# Mutating a minibinder against a DUF968 protein

The target is a DUF968 domain-containing protein from Enterobacteriaceae.

Target sequence: KTVVSIAVDPESPESFMRRPKRCRWVNEKYTRWVKTQPCACCGKPADDPHHLIGHGQGGMGTKSHDIFTLPLCREHHNELHADPLAFEKKYGSQIELIFRFLDHAFATGVLG

Starting binder sequence: SEEEKKEYEKLVKELKKQLAKMYKAAGKSEILRLFPRLYKKLLKQFEKLVKDEDYEEARAMRNVMDDFVELFEEALKQ

A model of the two together, with the target as the first chain:
Amino acid sequence: KTVVSIAVDPESPESFMRRPKRCRWVNEKYTRWVKTQPCACCGKPADDPHHLIGHGQGGMGTKSHDIFTLPLCREHHNELHADPLAFEKKYGSQIELIFRFLDHAFATGVLG
Amino acid sequence: SEEEKKEYEKLVKELKKQLAKMYKAAGKSEILRLFPRLYKKLLKQFEKLVKDEDYEEARAMRNVMDDFVELFEEALKQ
Repeated sequence: KTVVSIAVDPESPESFMRRPKRCRWVNEKYTRWVKTQPCACCGKPADDPHHLIGHGQGGMGTKSHDIFTLPLCREHHNELHADPLAFEKKYGSQIELIFRFLDHAFATGVLG
Repeated sequence: SEEEKKEYEKLVKELKKQLAKMYKAAGKSEILRLFPRLYKKLLKQFEKLVKDEDYEEARAMRNVMDDFVELFEEALKQ
């Protein structure tokens, strides 16, 4: 396990902040901006932002953090949801795609 | 509160140590070094939220950063 996941000793008296309650990072301004960006797979206009699925994120009707989103056109969005493993073999991992997009987002100043 | 702020500042120091570990693990791989570079930017946002005493969003950003490390560890495994 990483140091971040156990940043404060759980048995320490100072551990009031040791394990914050799980909450999703939400930013509608950011996801509206993501929707304006070209599809990461083909460059066509994006549909609703794709939230990272799998990899320990999302599931059972929940979404991952808004920062872990990717612009995809409807066709590629549907393809990814239909078979994430096949999609990732074809286009690259969601993690790599989202993080390269996130690097772009910081470069434009929409984040940061 | 001043007590909460001091506790978050101690956490920032620990997160900086985590960042150094990520750089070491990424080595010279340009693809893997993207991860600590982004983590550093998230940490700066976390520091600003703590400074501004926006603890609700700081908590959410900490969850982002924790999840980010887990995604990096997955990438290290290929």

Every structure here is computed, and every change in binding is a prediction rather than a measurement.

1. What happens when the starting binder receives Phe35Leu, Tyr39Ala, Leu71Val and Glu73Ser? Predicted affinity falls sharply. Leu71, on binder helix 3, lies against target Leu52, Phe68, Ile95 and Phe99, but the shorter valine reaches only Ile95 and Phe99. On helix 2, Leu35 loses phenylalanine's contact with target Ile95, and the binder shifts. Positions 39 and 73 have no lasting contact, so poorer filling of this hydrophobic patch is a likely cause.

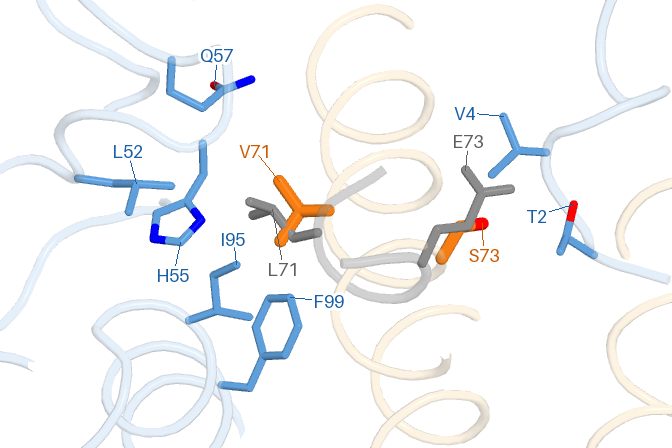
Leu71Val and Glu73Ser are shown with target Leu52, Ile95 and Phe99, with old side chains in gray, new ones in orange and target residues in blue. In every panel, a dashed line is a polar contact in that particular model; the discussion ignores those that don't recur across predictions.

2. How does the starting design respond to Phe35Met, Arg59Asn, Arg62Lys and Asp67Gly? The set is predicted to be neutral. Binder positions 59 and 62 largely let go of the target loop around Pro20, and Gly67 gives up a salt bridge to target Arg22 and a hydrogen bond to His65. As the binder shifts, its Gln45 and Asn63 form new hydrogen bonds, which may compensate.

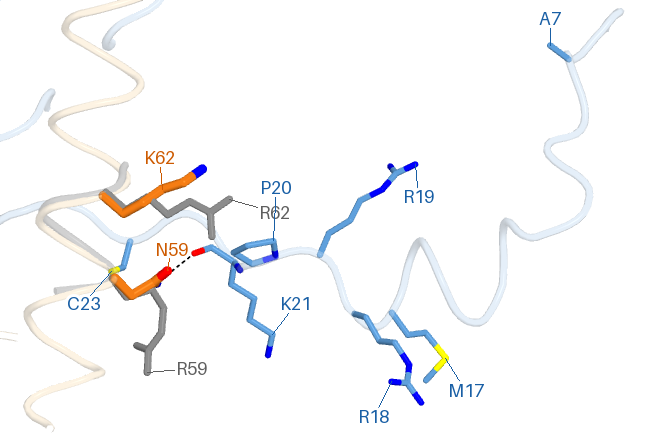
Arg59Asn and Arg62Lys are shown with target Arg18, Pro20 and Cys23.

3. What if Phe35Met comes with Tyr39Ala, Lys41Tyr and Val69Ile? The modelled interaction gets weaker. Tyr41, on helix 2, touches target Phe106, Leu111 and Gly112 but lacks lysine's salt bridge to Asp103, which binder Arg37 takes up. Ile69 reaches target Val4. However, the binder moves, and its Leu38 and Leu42 lose target Asp103 and Phe106 respectively, suggesting that helix 2 sits less well.

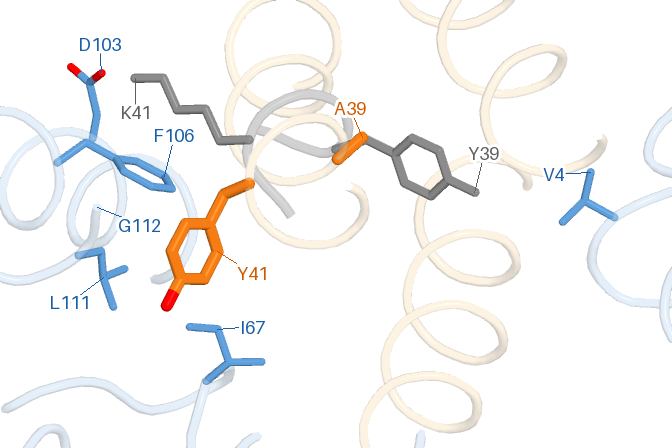
Lys41Tyr and Tyr39Ala are shown with target Asp103, Phe106, Leu111 and Gly112.

4. What do Tyr8His, Val64Lys, Val69Phe and Leu71Val do together? The predicted effect is strongly negative, and the binder cannot be placed reliably. In the running best, Val64 of helix 3 nestles among target Trp25, His65, Ile67 and Phe68. A charged lysine probably suits this largely nonpolar site poorly, though Leu71 is shortened again and may share the blame.

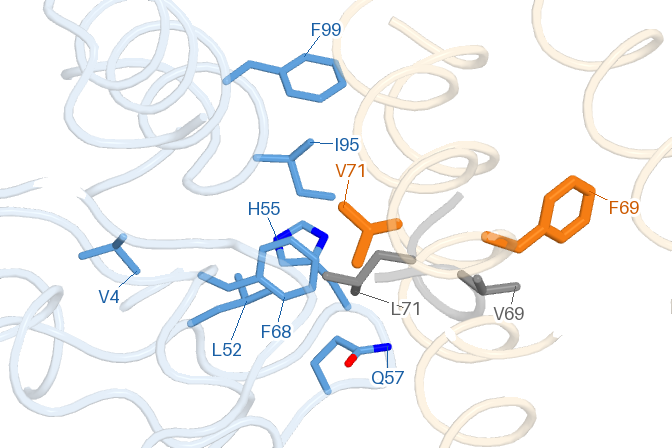
Leu71Val and Val69Phe are shown with target Val4, Leu52, Phe68, Ile95 and Phe99.

5. Where do Lys41Ile and Asp67Tyr lead? Predicted affinity decreases steeply. Ile41 keeps target Phe106 but cannot pair with Asp103. Tyr67 trades the bonds to target Arg22 and His65 for contact with Leu52, Phe68 and the His55 backbone, and the binder shifts. Since Gly67 was tolerated in step 2, the ring's bulk or the change at 41 may matter more than losing the aspartate.

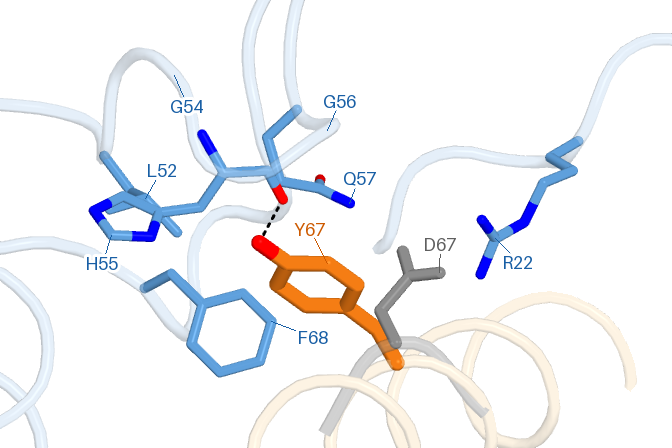
Asp67Tyr is shown with target Arg22, Leu52, His55, Gln57 and Phe68.

6. What comes of Phe68Tyr and Leu71Tyr on helix 3? Predicted affinity holds steady. Binder Tyr68 still rests on target Phe68 and Phe99, while Tyr71 keeps all of leucine's partners and adds His55. The patch apparently has room for larger rings without rewarding them.

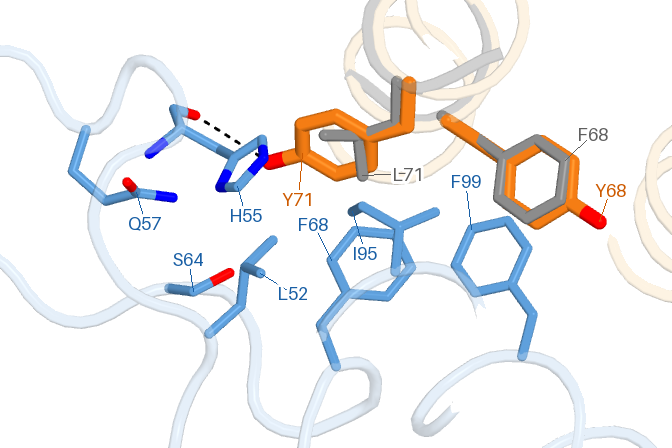
Leu71Tyr and Phe68Tyr are shown with target Leu52, His55, Phe68, Ile95 and Phe99.

7. How do Leu38Val and Glu74Asn fare? The pair is predicted to be deleterious. Leu38, on helix 2, spans target Phe99, Leu102, Asp103 and Phe106, whereas valine reaches only Leu102. On helix 3, Asn74 loses glutamate's hydrogen bond to target His55. Both replacements seem too short, and their effects cannot be separated.

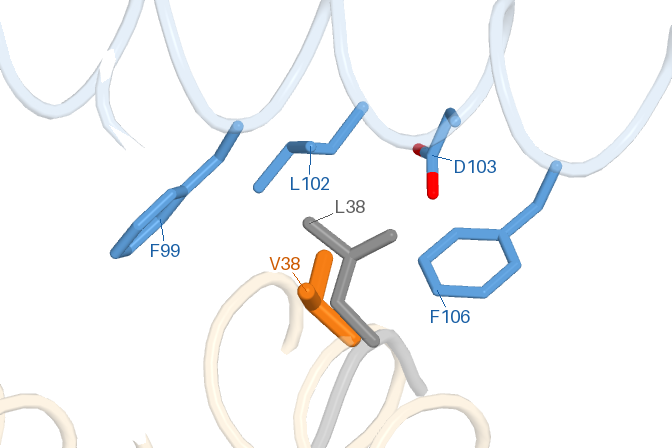
Leu38Val is shown with target Phe99, Leu102, Asp103 and Phe106.

8. What follows from Arg59Ala and Arg62Met? The modelled interaction is about as strong as before. Ala59 only grazes target Cys23, and Met62 loses both the contact with Pro20 and the hydrogen bond to the Arg18 backbone. Together with step 2, this suggests that these binder arginines contribute little.

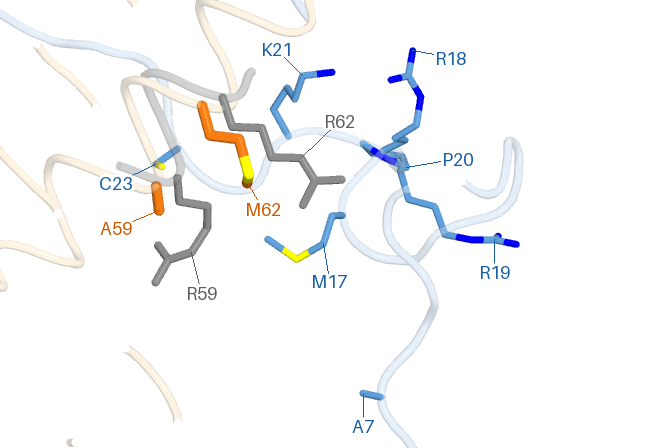
Arg62Met and Arg59Ala are shown with target Arg18, Pro20 and Cys23.

9. What is the effect of Leu38Ala with Val64Ala? Predicted affinity falls. Ala38 merely brushes target Phe106, and Ala64 keeps His65 but loses Trp25, Ile67 and Phe68. The binder shifts and finds new contacts through its Arg37, Leu42 and Gln45, but these apparently cannot replace the lost hydrophobic packing.

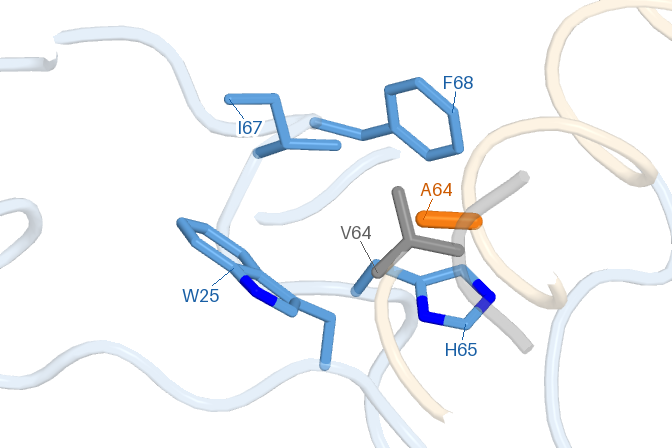
Val64Ala is shown with target Trp25, His65, Ile67 and Phe68.

10. What about Glu7Leu, Gln18Val, Leu38Asp and Lys41Met? The predicted effect is negative. On helix 1, Leu7 meets target Phe16, and Val18 meets Ile6 and Ala7. On helix 2, however, Asp38 loses target Phe99 and brings a negative charge close to Asp103, while Met41 drops the salt bridge to that residue. Repulsion and thinner packing plausibly outweigh the gains.

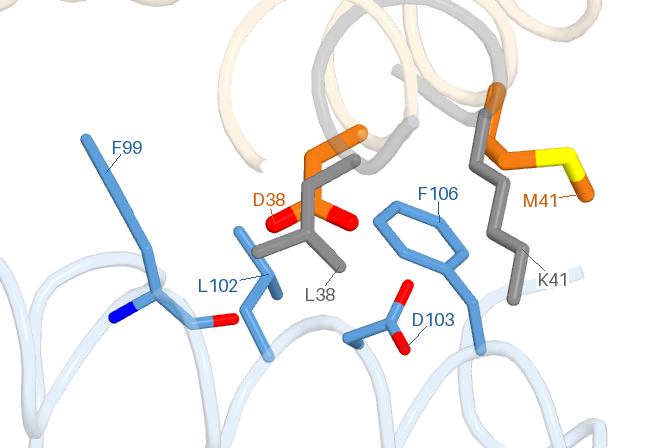
Leu38Asp and Lys41Met are shown with target Phe99, Leu102, Asp103 and Phe106.

11. What do Phe35Met and Leu42Thr bring to helix 2? Predicted affinity rises, and this design replaces the start as the running best. Flexible Met35 here keeps both target Ile95 and Phe99, while Thr42 has only glancing contact with Ile67 and Phe106. Binder Ile31 gains target Glu96, binder Arg37 pairs with Asp103, and binder Phe46 meets Phe16. The benefit may come from these indirect gains, as Met35 brought no improvement in its earlier combinations.

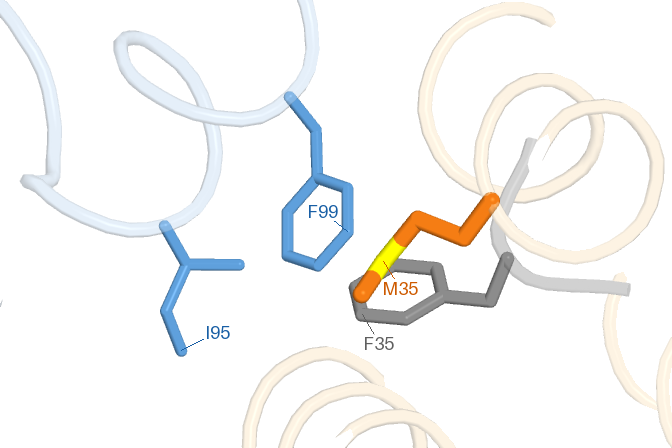
Phe35Met is shown with target Ile95 and Phe99.

12. How does this running best take Tyr55Leu, Glu56Tyr, Arg59Met and Val64Asn, all on helix 3? The modelled interaction gets much weaker. Tyr55 now lies along target Glu11, Ser12, Pro13 and Phe16, and leucine loses them all. Tyr56 leaves target Pro10, and Met59 leaves Ser15 and Pro20. Polar Asn64 loses target Trp25 and only skims the rest of that site. The changes at 55 and 64 are the likeliest causes.

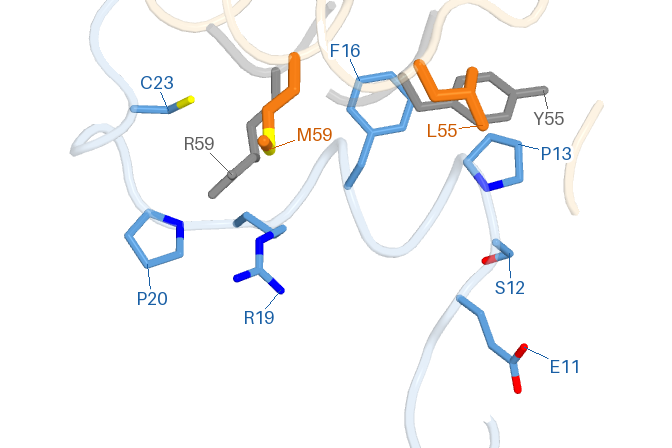
Arg59Met and Tyr55Leu are shown with target Glu11, Ser12, Pro13, Phe16 and Cys23.

13. What results from Glu56Leu, Glu57Asp, Ala58Gln and Phe68Leu? Predicted affinity decreases greatly. The shorter Asp57 loses the hydrogen bond to target Trp25, Leu56 leaves Pro10, and Gln58 leaves Phe16. Binder Leu68 keeps target Phe68 but no longer reaches Phe99, and the binder shifts. With losses spread along helix 3, no single mutation can be blamed.

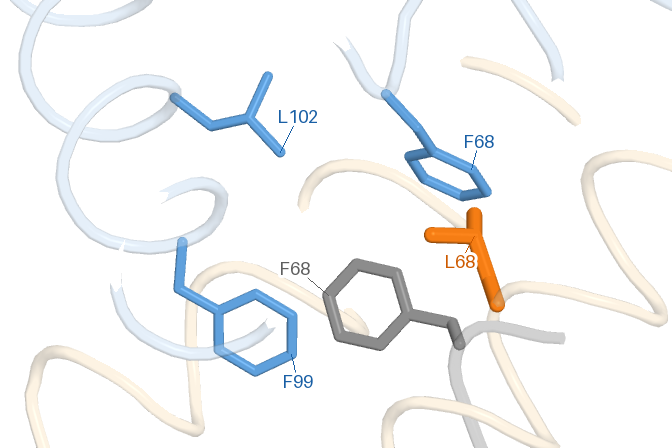
Phe68Leu is shown with target Phe68, Phe99 and Leu102.

14. What happens with Pro36Ala, Gln45Leu, Arg62Lys and Phe68Met? The predicted effect is positive, and all four are carried into a new running best. Leu45 settles on target Phe106, which glutamine only grazed, and Met68 spans target Phe68 and Phe99 as phenylalanine did. Ala36 makes no lasting contact but may steady helix 2, since alanine suits a helix better than proline. Lys62 releases the target loop. The pose changes, with binder helix 1 exchanging target Phe16 and Met17 for Val3, Val4 and Ala7. The credit belongs to the set as a whole.

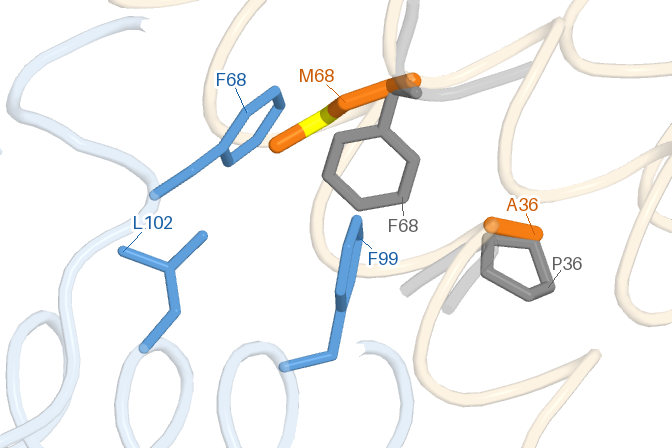
Phe68Met and Pro36Ala are shown with target Phe68, Phe99 and Leu102.

15. What do Glu3Ala, Lys24Arg, Glu30Pro and Glu56Asp change? They are predicted to be neutral. Of these binder positions, only 30 engages the target, through a salt bridge to Arg100 that proline removes. Helix 1 also loses contacts, while binder Leu34 gains target Phe99 and binder Thr42 gains Phe106. The salt bridge appears dispensable.

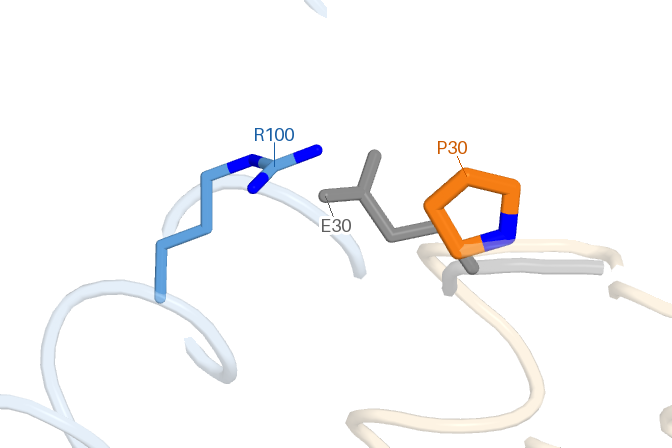
Glu30Pro is shown with target Arg100.

16. How do Leu34Met and Val50Ala fare on helix 2? Predicted affinity is essentially unchanged. Met34 keeps target Arg100 and Asp103 and adds Phe99, while Ala50 gives up faint contact with target Val3 and Ile6. Methionine seems an adequate substitute for leucine here.

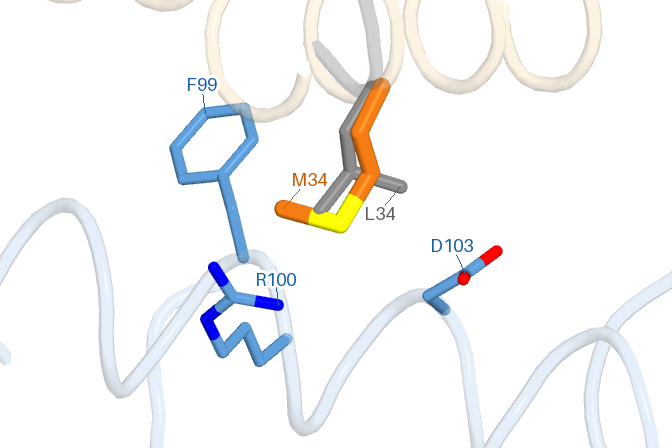
Leu34Met is shown with target Phe99, Arg100 and Asp103.

17. What if the mutations are Leu34Glu and Val64Gln? They are predicted to be strongly deleterious, and no dependable bound structure emerges. Judging from the running best, Glu34 would put a negative charge near target Asp103, and Gln64 would push a polar amide among target Trp25, Ile67 and Phe68. Either mismatch could be responsible.

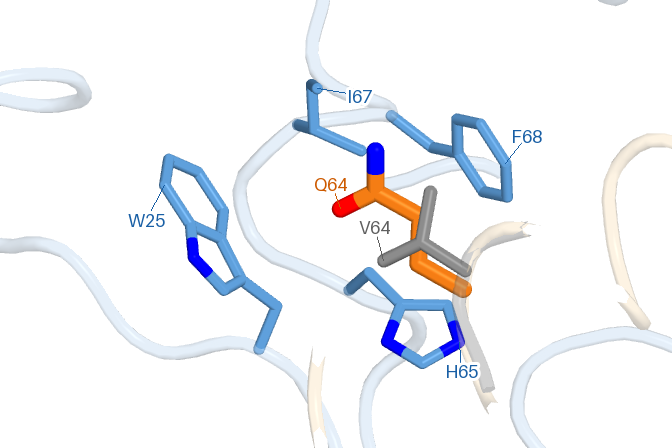
Val64Gln is shown with target Trp25, His65, Ile67 and Phe68, with the variant overlaid on the running best's pose.

18. What is the outcome of Glu4Ala, Glu7Lys, Ile31Val and Met35His? The modelled interaction stays about level. Binder positions 4 and 7 release target Val4, and Val31 keeps target Glu96. His35 retains target Phe99 but loses Ile95, while binder Leu34 gains Phe99. Position 35 seems able to accept some polarity, and the helix 1 contacts again look expendable.

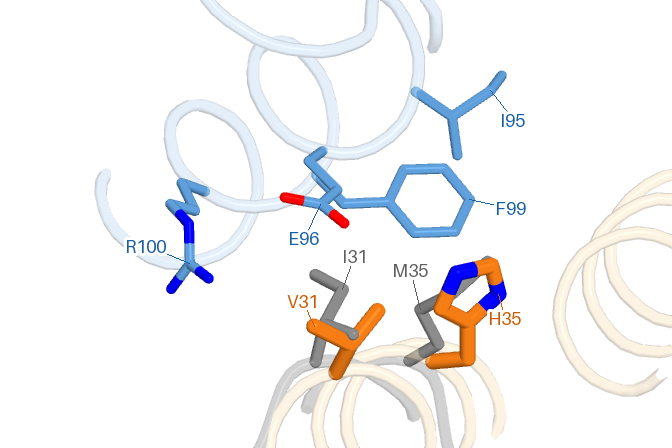
Met35His and Ile31Val are shown with target Ile95, Glu96 and Phe99.

The best design overall comes from step 14 and carries Phe35Met, Pro36Ala, Leu42Thr, Gln45Leu, Arg62Lys and Phe68Met. Its predicted affinity is far higher than that of the start, and its interface is modelled with confidence.

Final binder sequence: SEEEKKEYEKLVKELKKQLAKMYKAAGKSEILRLMARLYKKTLKLFEKLVKDEDYEEARAMKNVMDDMVELFEEALKQ

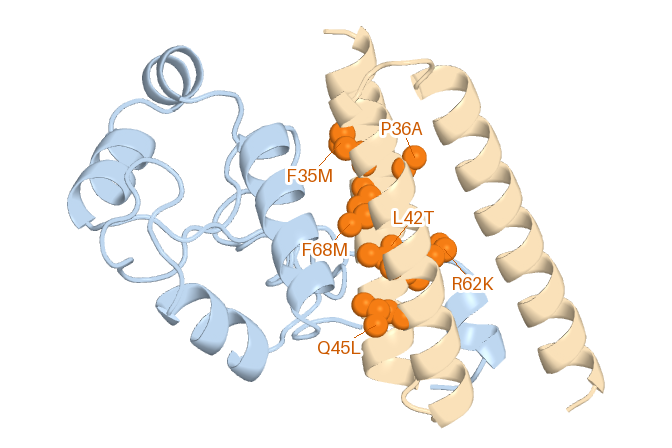
The whole final complex is shown with the target in pale blue, the binder in pale orange and the side chains that differ from the start as orange spheres.

Although mutations were never tested singly, the predictions favor a binder whose helices 2 and 3 cover the target's hydrophobic surface. They favor leucine at binder position 38 against target Phe99, Leu102 and Phe106, and valine at 64 against target Trp25, Ile67 and Phe68. Binder position 68 does well with methionine or an aromatic ring that reaches target Phe99, and 71 with leucine or tyrosine that also reaches target Leu52. Met35 and Leu45 extend this nonpolar face in the best design.

Around that core, the predictions favor keeping binder Lys41 near target Asp103 and Phe106, Tyr55 against the target's N-terminal stretch, and Glu57 and Glu74 for hydrogen bonds to target Trp25 and His55. Binder Glu30, Arg59, Arg62 and the contacts of helix 1 appear more negotiable. The changes to avoid are shorter side chains at binder positions 38, 64 and 71, polar or charged ones at 64, acidic ones at 34 and 38 beside target Asp103, and possibly a bulky ring at 67.